# Reviewing an antibody Fv against a histidine kinase domain

An asparagine on one of the target's helices lay against a proline, a serine, an aspartate and a tyrosine of the starting antibody. The target was a signal transduction histidine kinase dimerisation/phosphoacceptor domain-containing protein. All structures and binding effects described here were inferred by computation, and none was measured.

Target: MTSDNQTEQLNKLVHDARAPLNRISMNAELIKLVLENDMPKEKALDALDKIINNCQQCSESLQKITDSQ

Starting Fv: VH: EVQLLESGGGLVQPGGSLRLSCAASGLIEYVRMETWVRQAPGKGLEWVSGIPYSGGDMYYADSVKGRFTISRDNSKNTLYLQMNSLRAEDTAVYYCAKYVFDKRIVDYWGQGTLVTVSS VL: DIQMTQSPSSLSASVGDRVTITCRSSQGDDVFLAWYQQKPEKAPQSLIYAVDLLVSGVPSRFSGSGSGTDFTLTISNLQPEDFATYYCQQFDGGPWTFGGGTKVEIK

Modelled complex:
């Protein structure tokens, strides 16, 4: 068994978990723009839905890290 | 007025390496995304690599994965692109861009640096 | 990677015309769709972010719209300085893909 292979697999799993975090962050910035520019609230509600969905995706990705331990 | 300046381009053989730099002339607050974009002669824009808002993660176009590495040195306020295993199709002008999200979205672009990969 | 299909690839128009450029994403639900203008031998400049948010300093004759997978850039009352190449870009997920570009030429 090699620690390099285990490290590479862990790095990939961490990378995959960060993708939904990036989407959460970007959608949070969109909500701030909507509020600051008095844009239609539907744009903010759609972004909130994406945040909620990506929270679930992040939880699933973290579970994969736990499963690989 | 803050300006971005790319450097490090030049002529290189296939299989060679180059490191591009993107230095900012001053402080840019609320940078949320940083990216490299290239344009082959006579062609359209192609996204190459980026560092998104969350900061510890990097994204790459499929065409450059495993060969290019984006990085940032905050002490020098400089964005880098390490390009290895260069191919003829990597020949392009390379631009850096930084995106600010503060009440409004503003982008900063450099003037570009030319990379030519040729025998 | 997400594909952005931009059309038309070129168009000819006269000063004063209304032009419409479209982009279609291969994946639906992109809330970060941007539009750029590029003049020969210059870096791109942003026009619109988040589908329809006009960048500060951009003339109001530029507008964006769309939802799902289909997006448009509209230029009303085309001016001499608007003859350029236009690109869309999406930021959702990775990669952050550009469309193929639309060259707007003087008729």
């Amino acid at each position: 068994m090699t620690s390099d292979n285990q490290t590479e697999q862990l790095n990939k799993l961490v990378h995959d978990a960060r993708a939904p975090l990036n989407r959460i962050s970007m959608n949070a910035e969109l909500i701030k723009l909507v509020l600051e520019n008095d844009m239609p609230k539907e744009k903010a509600l759609d972004a909130l839905d994406k945040i909620i969905n990506n929270c679930q995706q992040c939880s699933e990705s973290l579970q994969k890290i736990t499963d690989s331990q | 007025e803050v300006q971005l300046l790319e450097s490090g381009g030049g002529l290189v053989q296939p299989g060679g390496s180059l490191r591009l730099s993107c230095a900012a002339s001053g402080l840019i607050e609320y940078v949320r995304m940083e990216t490299w974009v290239r344009q082959a002669p006579g062609k359209g824009l192609e996204w190459v690599s980026g560092i998104p808002y969350s900061g510890g993660d990097m994204y790459y176009a499929d065409s450059v994965k495993g060969r290019f590495t984006i990085s940032r040195d905050n002490s020098k306020n400089t964005l880098y692109l390490q390009m290895n295993s260069l191919r003829a199709e990597d020949t392009a002008v390379y631009y850096c861009a930084k995106y600010v999200f503060d009440k409004r979205i503003v982008d900063y672009w450099g003037q570009g640096t030319l990379v030519t990969v040729s025998s | 990677d997400i594909q952005m299909t931009q059309s038309p690839s070129s168009l000819s128009a006269s000063v004063g015309d209304r032009v419409t450029i479209t982009c279609r994403s291969s994946q639906g639900d992109d809330v970060f769709l941007a539009w750029y203008q590029q003049k020969p031998e210059k870096a791109p400049q942003s026009l619109i972010y988040a589908v329809d948010l006009l960048v500060s300093g951009v003339p109001s004759r530029f507008s964006g719209s769309g939802s799902g997978t289909d997006f448009t850039l509209t230029i009303s009352n085309l001016q001499p300085e608007d003859f350029a190449t236009y690109y869309c870009q999406q930021f959702d997920g990775g990669p952050w893909t550009f469309g193929g570009g639309t060259k707007v030429e003087i008729k």

Binder residues carry the prefix HC (heavy chain) or LC (light chain), and unprefixed residues belong to the target. Numbering is sequential along each chain.

## 1. HC D57Q + HC Y59W + HC K103Y

HC Asp57 hydrogen-bonded to His15 and Asn22 and lay against Arg18. HC Tyr59 touched His15 and hydrogen-bonded to Asn22, while HC Lys103 met Glu36. Replacing all three was predicted to be damaging, so the starting design remained the current lead. The mutant could not be placed reliably, leaving the cause unclear.

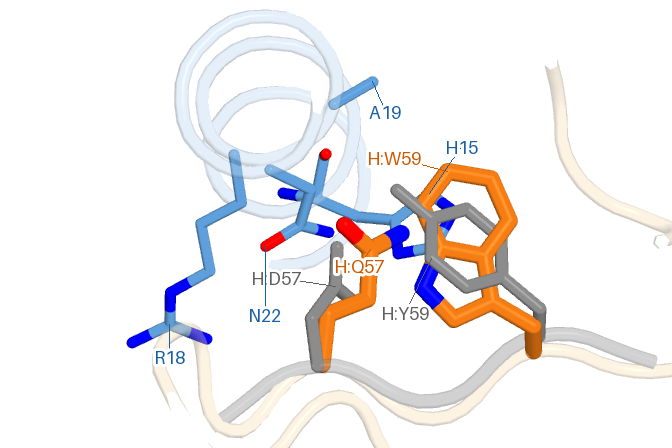
HC Y59W + HC D57Q laid onto the earlier pose beside His15, Arg18, Ala19 and Asn22, with old side chains gray, new ones orange and target residues blue. Throughout, dashed lines are the polar contacts of just the one model drawn; the discussion ignores those that don't recur across predictions.

## 2. HC G55T

HC Gly55, in CDR-H2, had no consistent contact with the target. Threonine was expected to enhance affinity, and this mutant became the current lead. HC Thr55 rested against Arg18 and Leu21 and hydrogen-bonded to Asn22. Its small, partly polar side chain probably filled space that glycine had left empty.

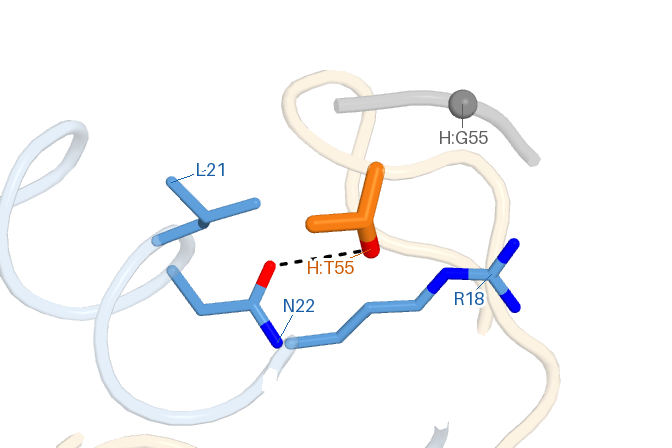
HC G55T near Arg18, Leu21 and Asn22, with the old binder laid onto the new pose.

## 3. HC P52H + LC F32D

HC Pro52 touched Asn22, and LC Phe32, in CDR-L1, covered Met26, Glu29, Leu30 and Leu33. The pair was expected to reduce affinity and was dropped. No dependable binding geometry emerged. Aspartate plausibly suited this mostly hydrophobic patch poorly, although the histidine may also have contributed.

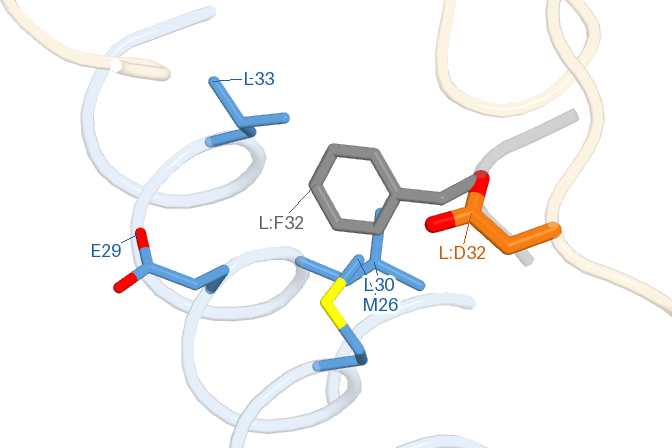
LC F32D laid onto the earlier pose beside Met26, Glu29, Leu30 and Leu33.

## 4. HC S54T + LC D52E + LC G93Y

HC Ser54 hydrogen-bonded to Asn22, LC Asp52 formed a salt bridge with Lys43, and LC Gly93 grazed Asn22 and Arg23. These replacements were predicted to be tolerated without benefit, and the current lead stood. HC Thr54 bonded to Ser25 instead, LC Glu52 kept the bridge and reached Met39, and LC Tyr93 only brushed Arg23. The mutant seemed largely to exchange equivalent contacts.

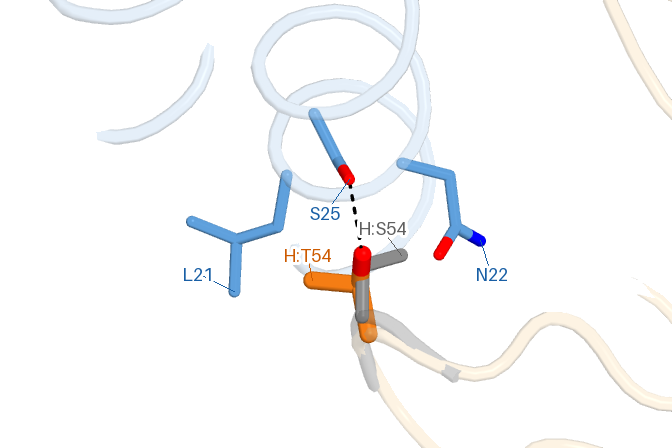
HC S54T with Leu21, Asn22 and Ser25.

## 5. LC Y49R

The framework residue LC Tyr49 leaned on Leu33. Arginine left predicted affinity about the same and was not kept. It hardly reached Leu33, but added contacts elsewhere, including HC Lys103 against Glu36, may have compensated.

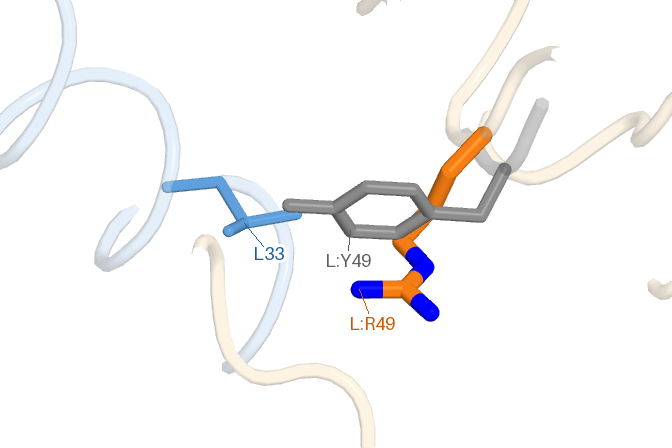
LC Y49R beside Leu33.

## 6. HC D57E

In the current lead, HC Asp57 hydrogen-bonded to His15 and formed a salt bridge with Arg18. The longer acid was predicted to be tolerated, though it did not displace the current lead. HC Glu57 lost the bridge but retained the His15 bond and the packing against Arg18, suggesting that those contacts sufficed.

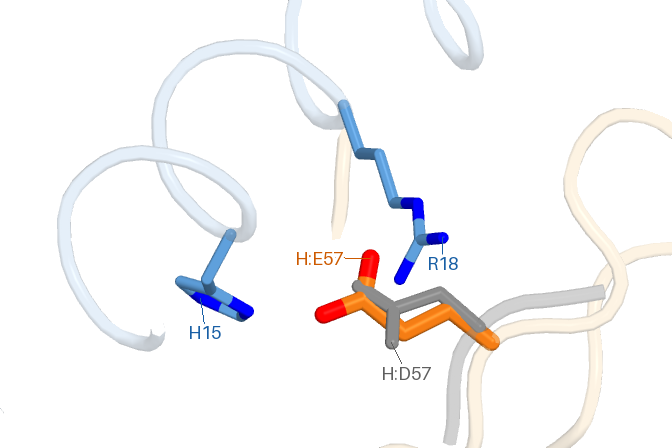
HC D57E with His15 and Arg18.

## 7. HC F101R + LC V31L

HC Phe101, in CDR-H3, touched Met26, and LC Val31 touched Leu30. Together the replacements were predicted to be advantageous, and both were carried forward. HC Arg101 lay along Glu29, Lys32 and Leu33, forming salt bridges with Glu29 and Glu36 despite the nearby positive charge of Lys32. LC Leu31 had no stable contact. The bridges offered a plausible explanation, but neither replacement was tested alone.

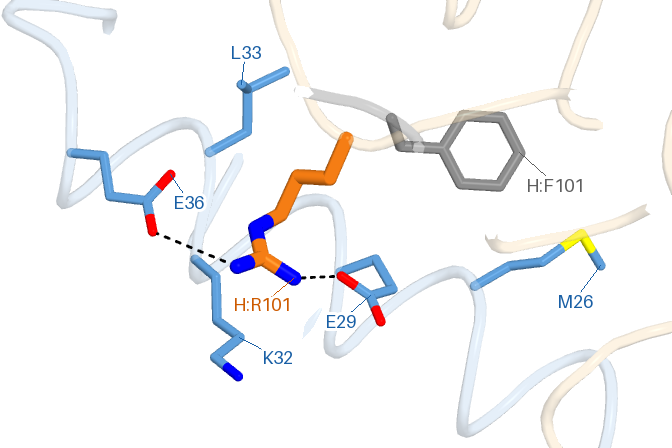
HC F101R among Met26, Glu29, Lys32, Leu33 and Glu36.

## 8. HC P52S + HC S54I + HC R101M

HC Pro52 sat against Asn22, HC Ser54 skimmed Leu21, Asn22 and Ser25, and HC Arg101 bridged Glu29 and Glu36. Expected to reduce affinity, this mutant was set aside. HC Ser52 gained a hydrogen bond to Asn22 while HC Thr55 lost its own, and HC Ile54 met Ser25. HC Met101 touched Glu29, Leu30 and Leu33 without charge pairing. Either the rearrangement around Asn22 or the missing bridges could have mattered.

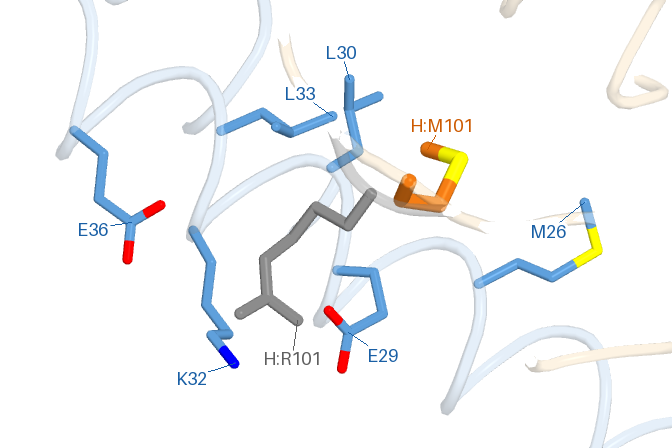
HC R101M with Met26, Glu29, Leu30, Lys32, Leu33 and Glu36.

## 9. HC S54T + HC Y59E + LC D92L

HC Ser54 made only glancing contacts, HC Tyr59 engaged His15 and Asn22, and LC Asp92, in CDR-L3, paired with Arg23. The combination was predicted to be damaging and was discarded. HC Thr54 bonded to Ser25, and HC Glu59 bonded to His15 but lost Asn22. LC Leu92 held Arg23 through packing and a backbone hydrogen bond. Losing the Asn22 bond and the Arg23 salt bridge may have outweighed the gains.

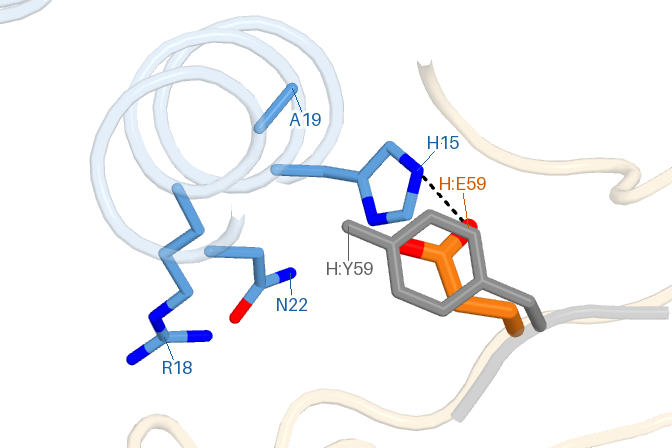
HC Y59E near His15, Arg18, Ala19 and Asn22.

## 10. HC R101F + LC D52E

HC Arg101 paired with Glu29 and Glu36, and LC Asp52 with Lys43. Little change in affinity was predicted, so the current lead stayed. HC Phe101 returned to Met26 and LC Glu52 rested on Met39, with neither forming a salt bridge. Aromatic packing apparently could substitute for charge pairing, which cautioned against crediting arginine alone for mutant 7.

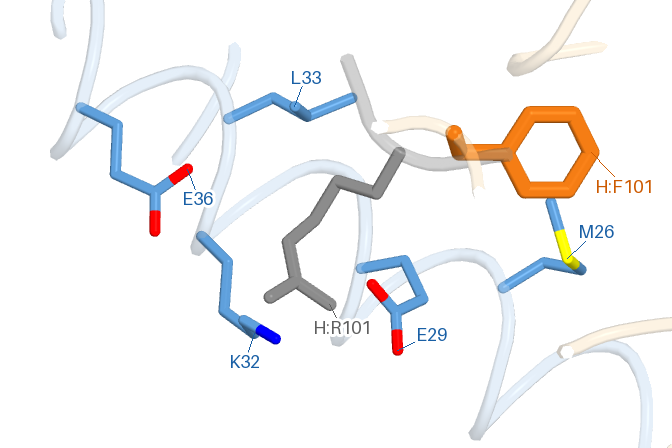
HC R101F among Met26, Glu29, Lys32, Leu33 and Glu36.

## 11. HC R101L + LC F32I + LC L53N

HC Arg101 held its glutamate partners, LC Phe32 covered Met26, Asn27 and Leu30, and LC Leu53 touched Met39 and Lys43. This set was expected to reduce affinity and went no further. HC Leu101 scarcely reached the target, LC Ile32 kept only Met26, and LC Asn53 only Met39. HC Asp57 also lost its His15 bond. Thinner packing across several positions was the likely cost.

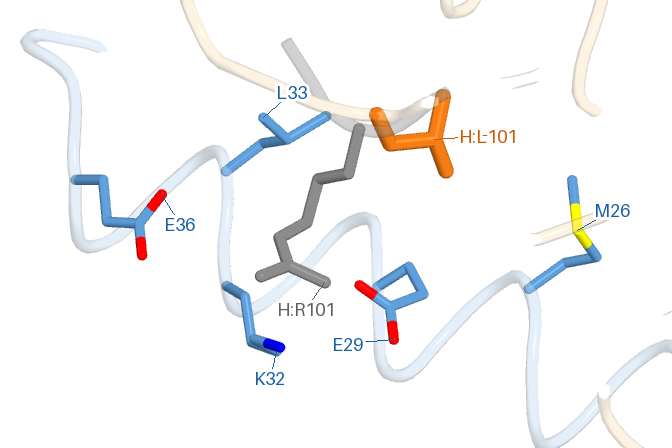
HC R101L with Met26, Glu29, Lys32, Leu33 and Glu36.

## 12. HC Y59L + HC R101K + LC F32A

HC Tyr59 contacted His15 and Asn22, HC Arg101 bridged the glutamates, and LC Phe32 lay over Met26, Asn27 and Leu30. The mutant was predicted to be severely damaging and was rejected. Its placement was too uncertain to read contacts from. Removing aromatic rings from both chains may have stripped away too much surface.

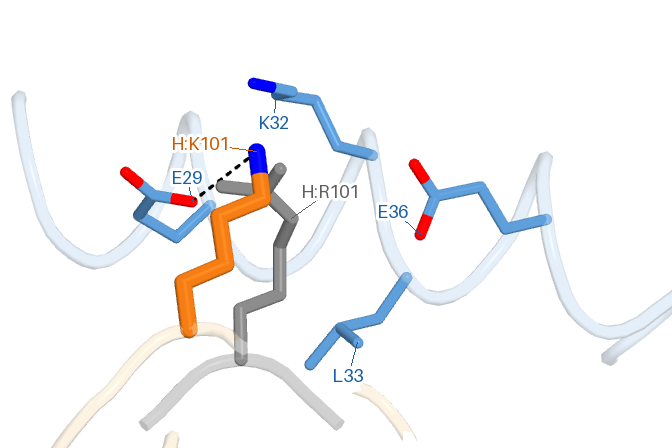
HC R101K laid onto the earlier pose beside Glu29, Lys32, Leu33 and Glu36.

## 13. LC D92E + LC G93A

LC Asp92 formed a salt bridge with Arg23, and LC Gly93 made a backbone hydrogen bond to Asn22. Predicted to be advantageous, the double mutant became the current lead. LC Glu92 bridged to Lys50 while holding Arg23 through a backbone hydrogen bond. LC Ala93 brushed Arg23, and LC Leu31 gained contact with Lys50. Glutamate's extra reach may have helped span the two basic residues, though alanine's share was unresolved.

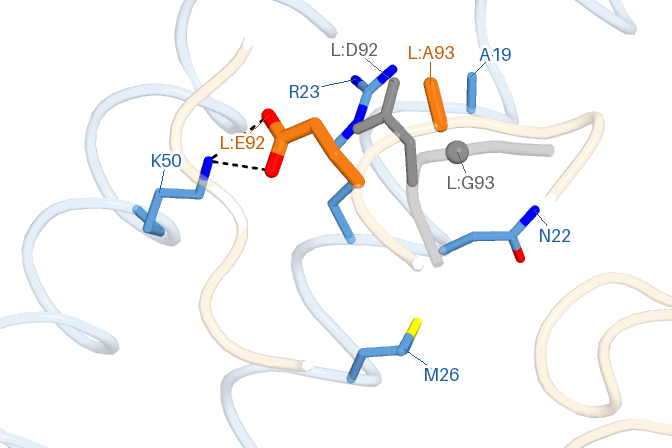
LC D92E + LC G93A with Ala19, Asn22, Arg23, Met26 and Lys50.

## 14. HC S54A + HC M58I + LC F32L

HC Ser54 now hydrogen-bonded to Asn22, HC Met58 grazed His15, and LC Phe32 still covered Met26, Asn27 and Leu30. The replacements were expected to enhance affinity, and all three were kept. HC Ala54 and HC Ile58 made only marginal contacts. LC Leu32 retained Met26 and Leu30, while LC Trp96 gained Met26 and LC Ala50 gained Leu30. The light chain may have settled more snugly on this patch, although it also lost contacts and no replacement was isolated.

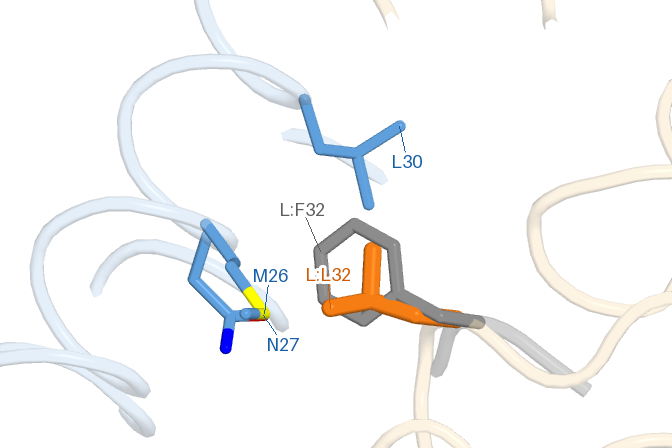
LC F32L beside Met26, Asn27 and Leu30.

## 15. LC D30T

LC Asp30, in CDR-L1, made no persistent contact with the target. Threonine was expected to reduce affinity sharply and was not adopted. It had no steady contact either, yet HC Asp57 lost its Arg18 salt bridge and LC Glu92 its backbone bond to Arg23. Direct contacts did not explain the result; altered loop shape or lost negative charge might have.

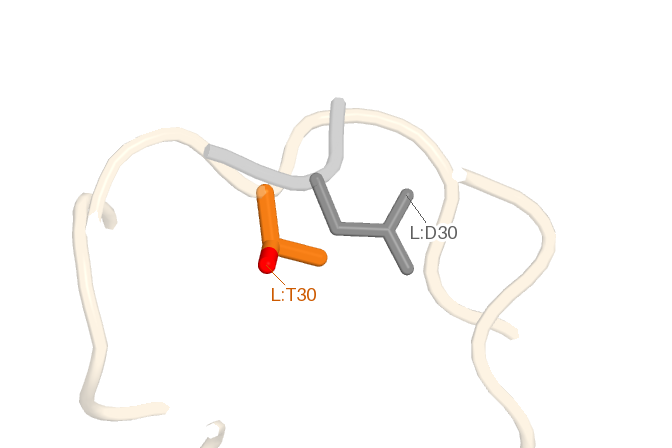
LC D30T, with no target residue close enough to be drawn.

## The resulting design

Mutant 14 was the best overall, with a confidently modelled interface and predicted binding far better than at the start. It carried HC S54A + G55T + M58I + F101R and LC V31L + F32L + D92E + G93A.

Final Fv: VH: EVQLLESGGGLVQPGGSLRLSCAASGLIEYVRMETWVRQAPGKGLEWVSGIPYATGDIYYADSVKGRFTISRDNSKNTLYLQMNSLRAEDTAVYYCAKYVRDKRIVDYWGQGTLVTVSS VL: DIQMTQSPSSLSASVGDRVTITCRSSQGDDLLLAWYQQKPEKAPQSLIYAVDLLVSGVPSRFSGSGSGTDFTLTISNLQPEDFATYYCQQFEAGPWTFGGGTKVEIK

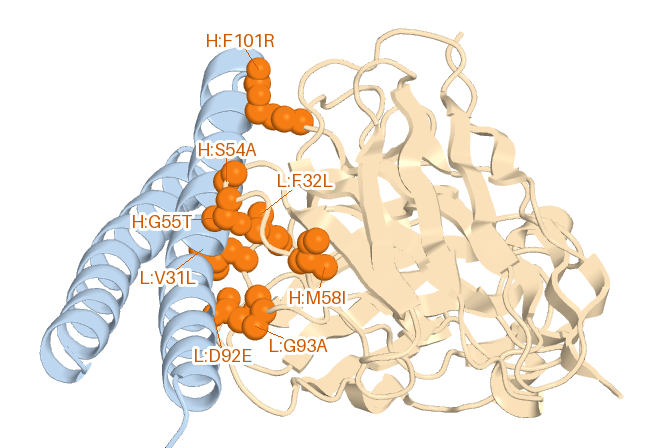
The whole final complex, with the target pale blue, the binder pale orange and side chains that differ from the start as orange spheres.

## What the predictions favored

Around His15, Arg18 and Asn22, the predictions favored a compact, hydrogen-bonding CDR-H2. HC Thr55 was the only replacement predicted to help on its own. HC position 57 accepted either acid, whereas every mutant that replaced HC Pro52 or HC Tyr59 fared worse, always alongside other changes.

Met26 and Leu30 were best served by leucine or phenylalanine at LC position 32, and mutants with aspartate, alanine or isoleucine there lost ground. HC position 101 accommodated arginine facing Glu29 and Glu36, or phenylalanine facing Met26. Methionine, leucine and lysine there appeared only in poorer combinations.

Near Arg23, Lys43 and Lys50, the predictions favored an acidic light chain, with an acid at LC position 52 and LC Glu92 beside LC Ala93. They argued against shedding hydrophobic cover or these acids, and especially against threonine in place of LC Asp30, despite that residue's lack of steady target contact.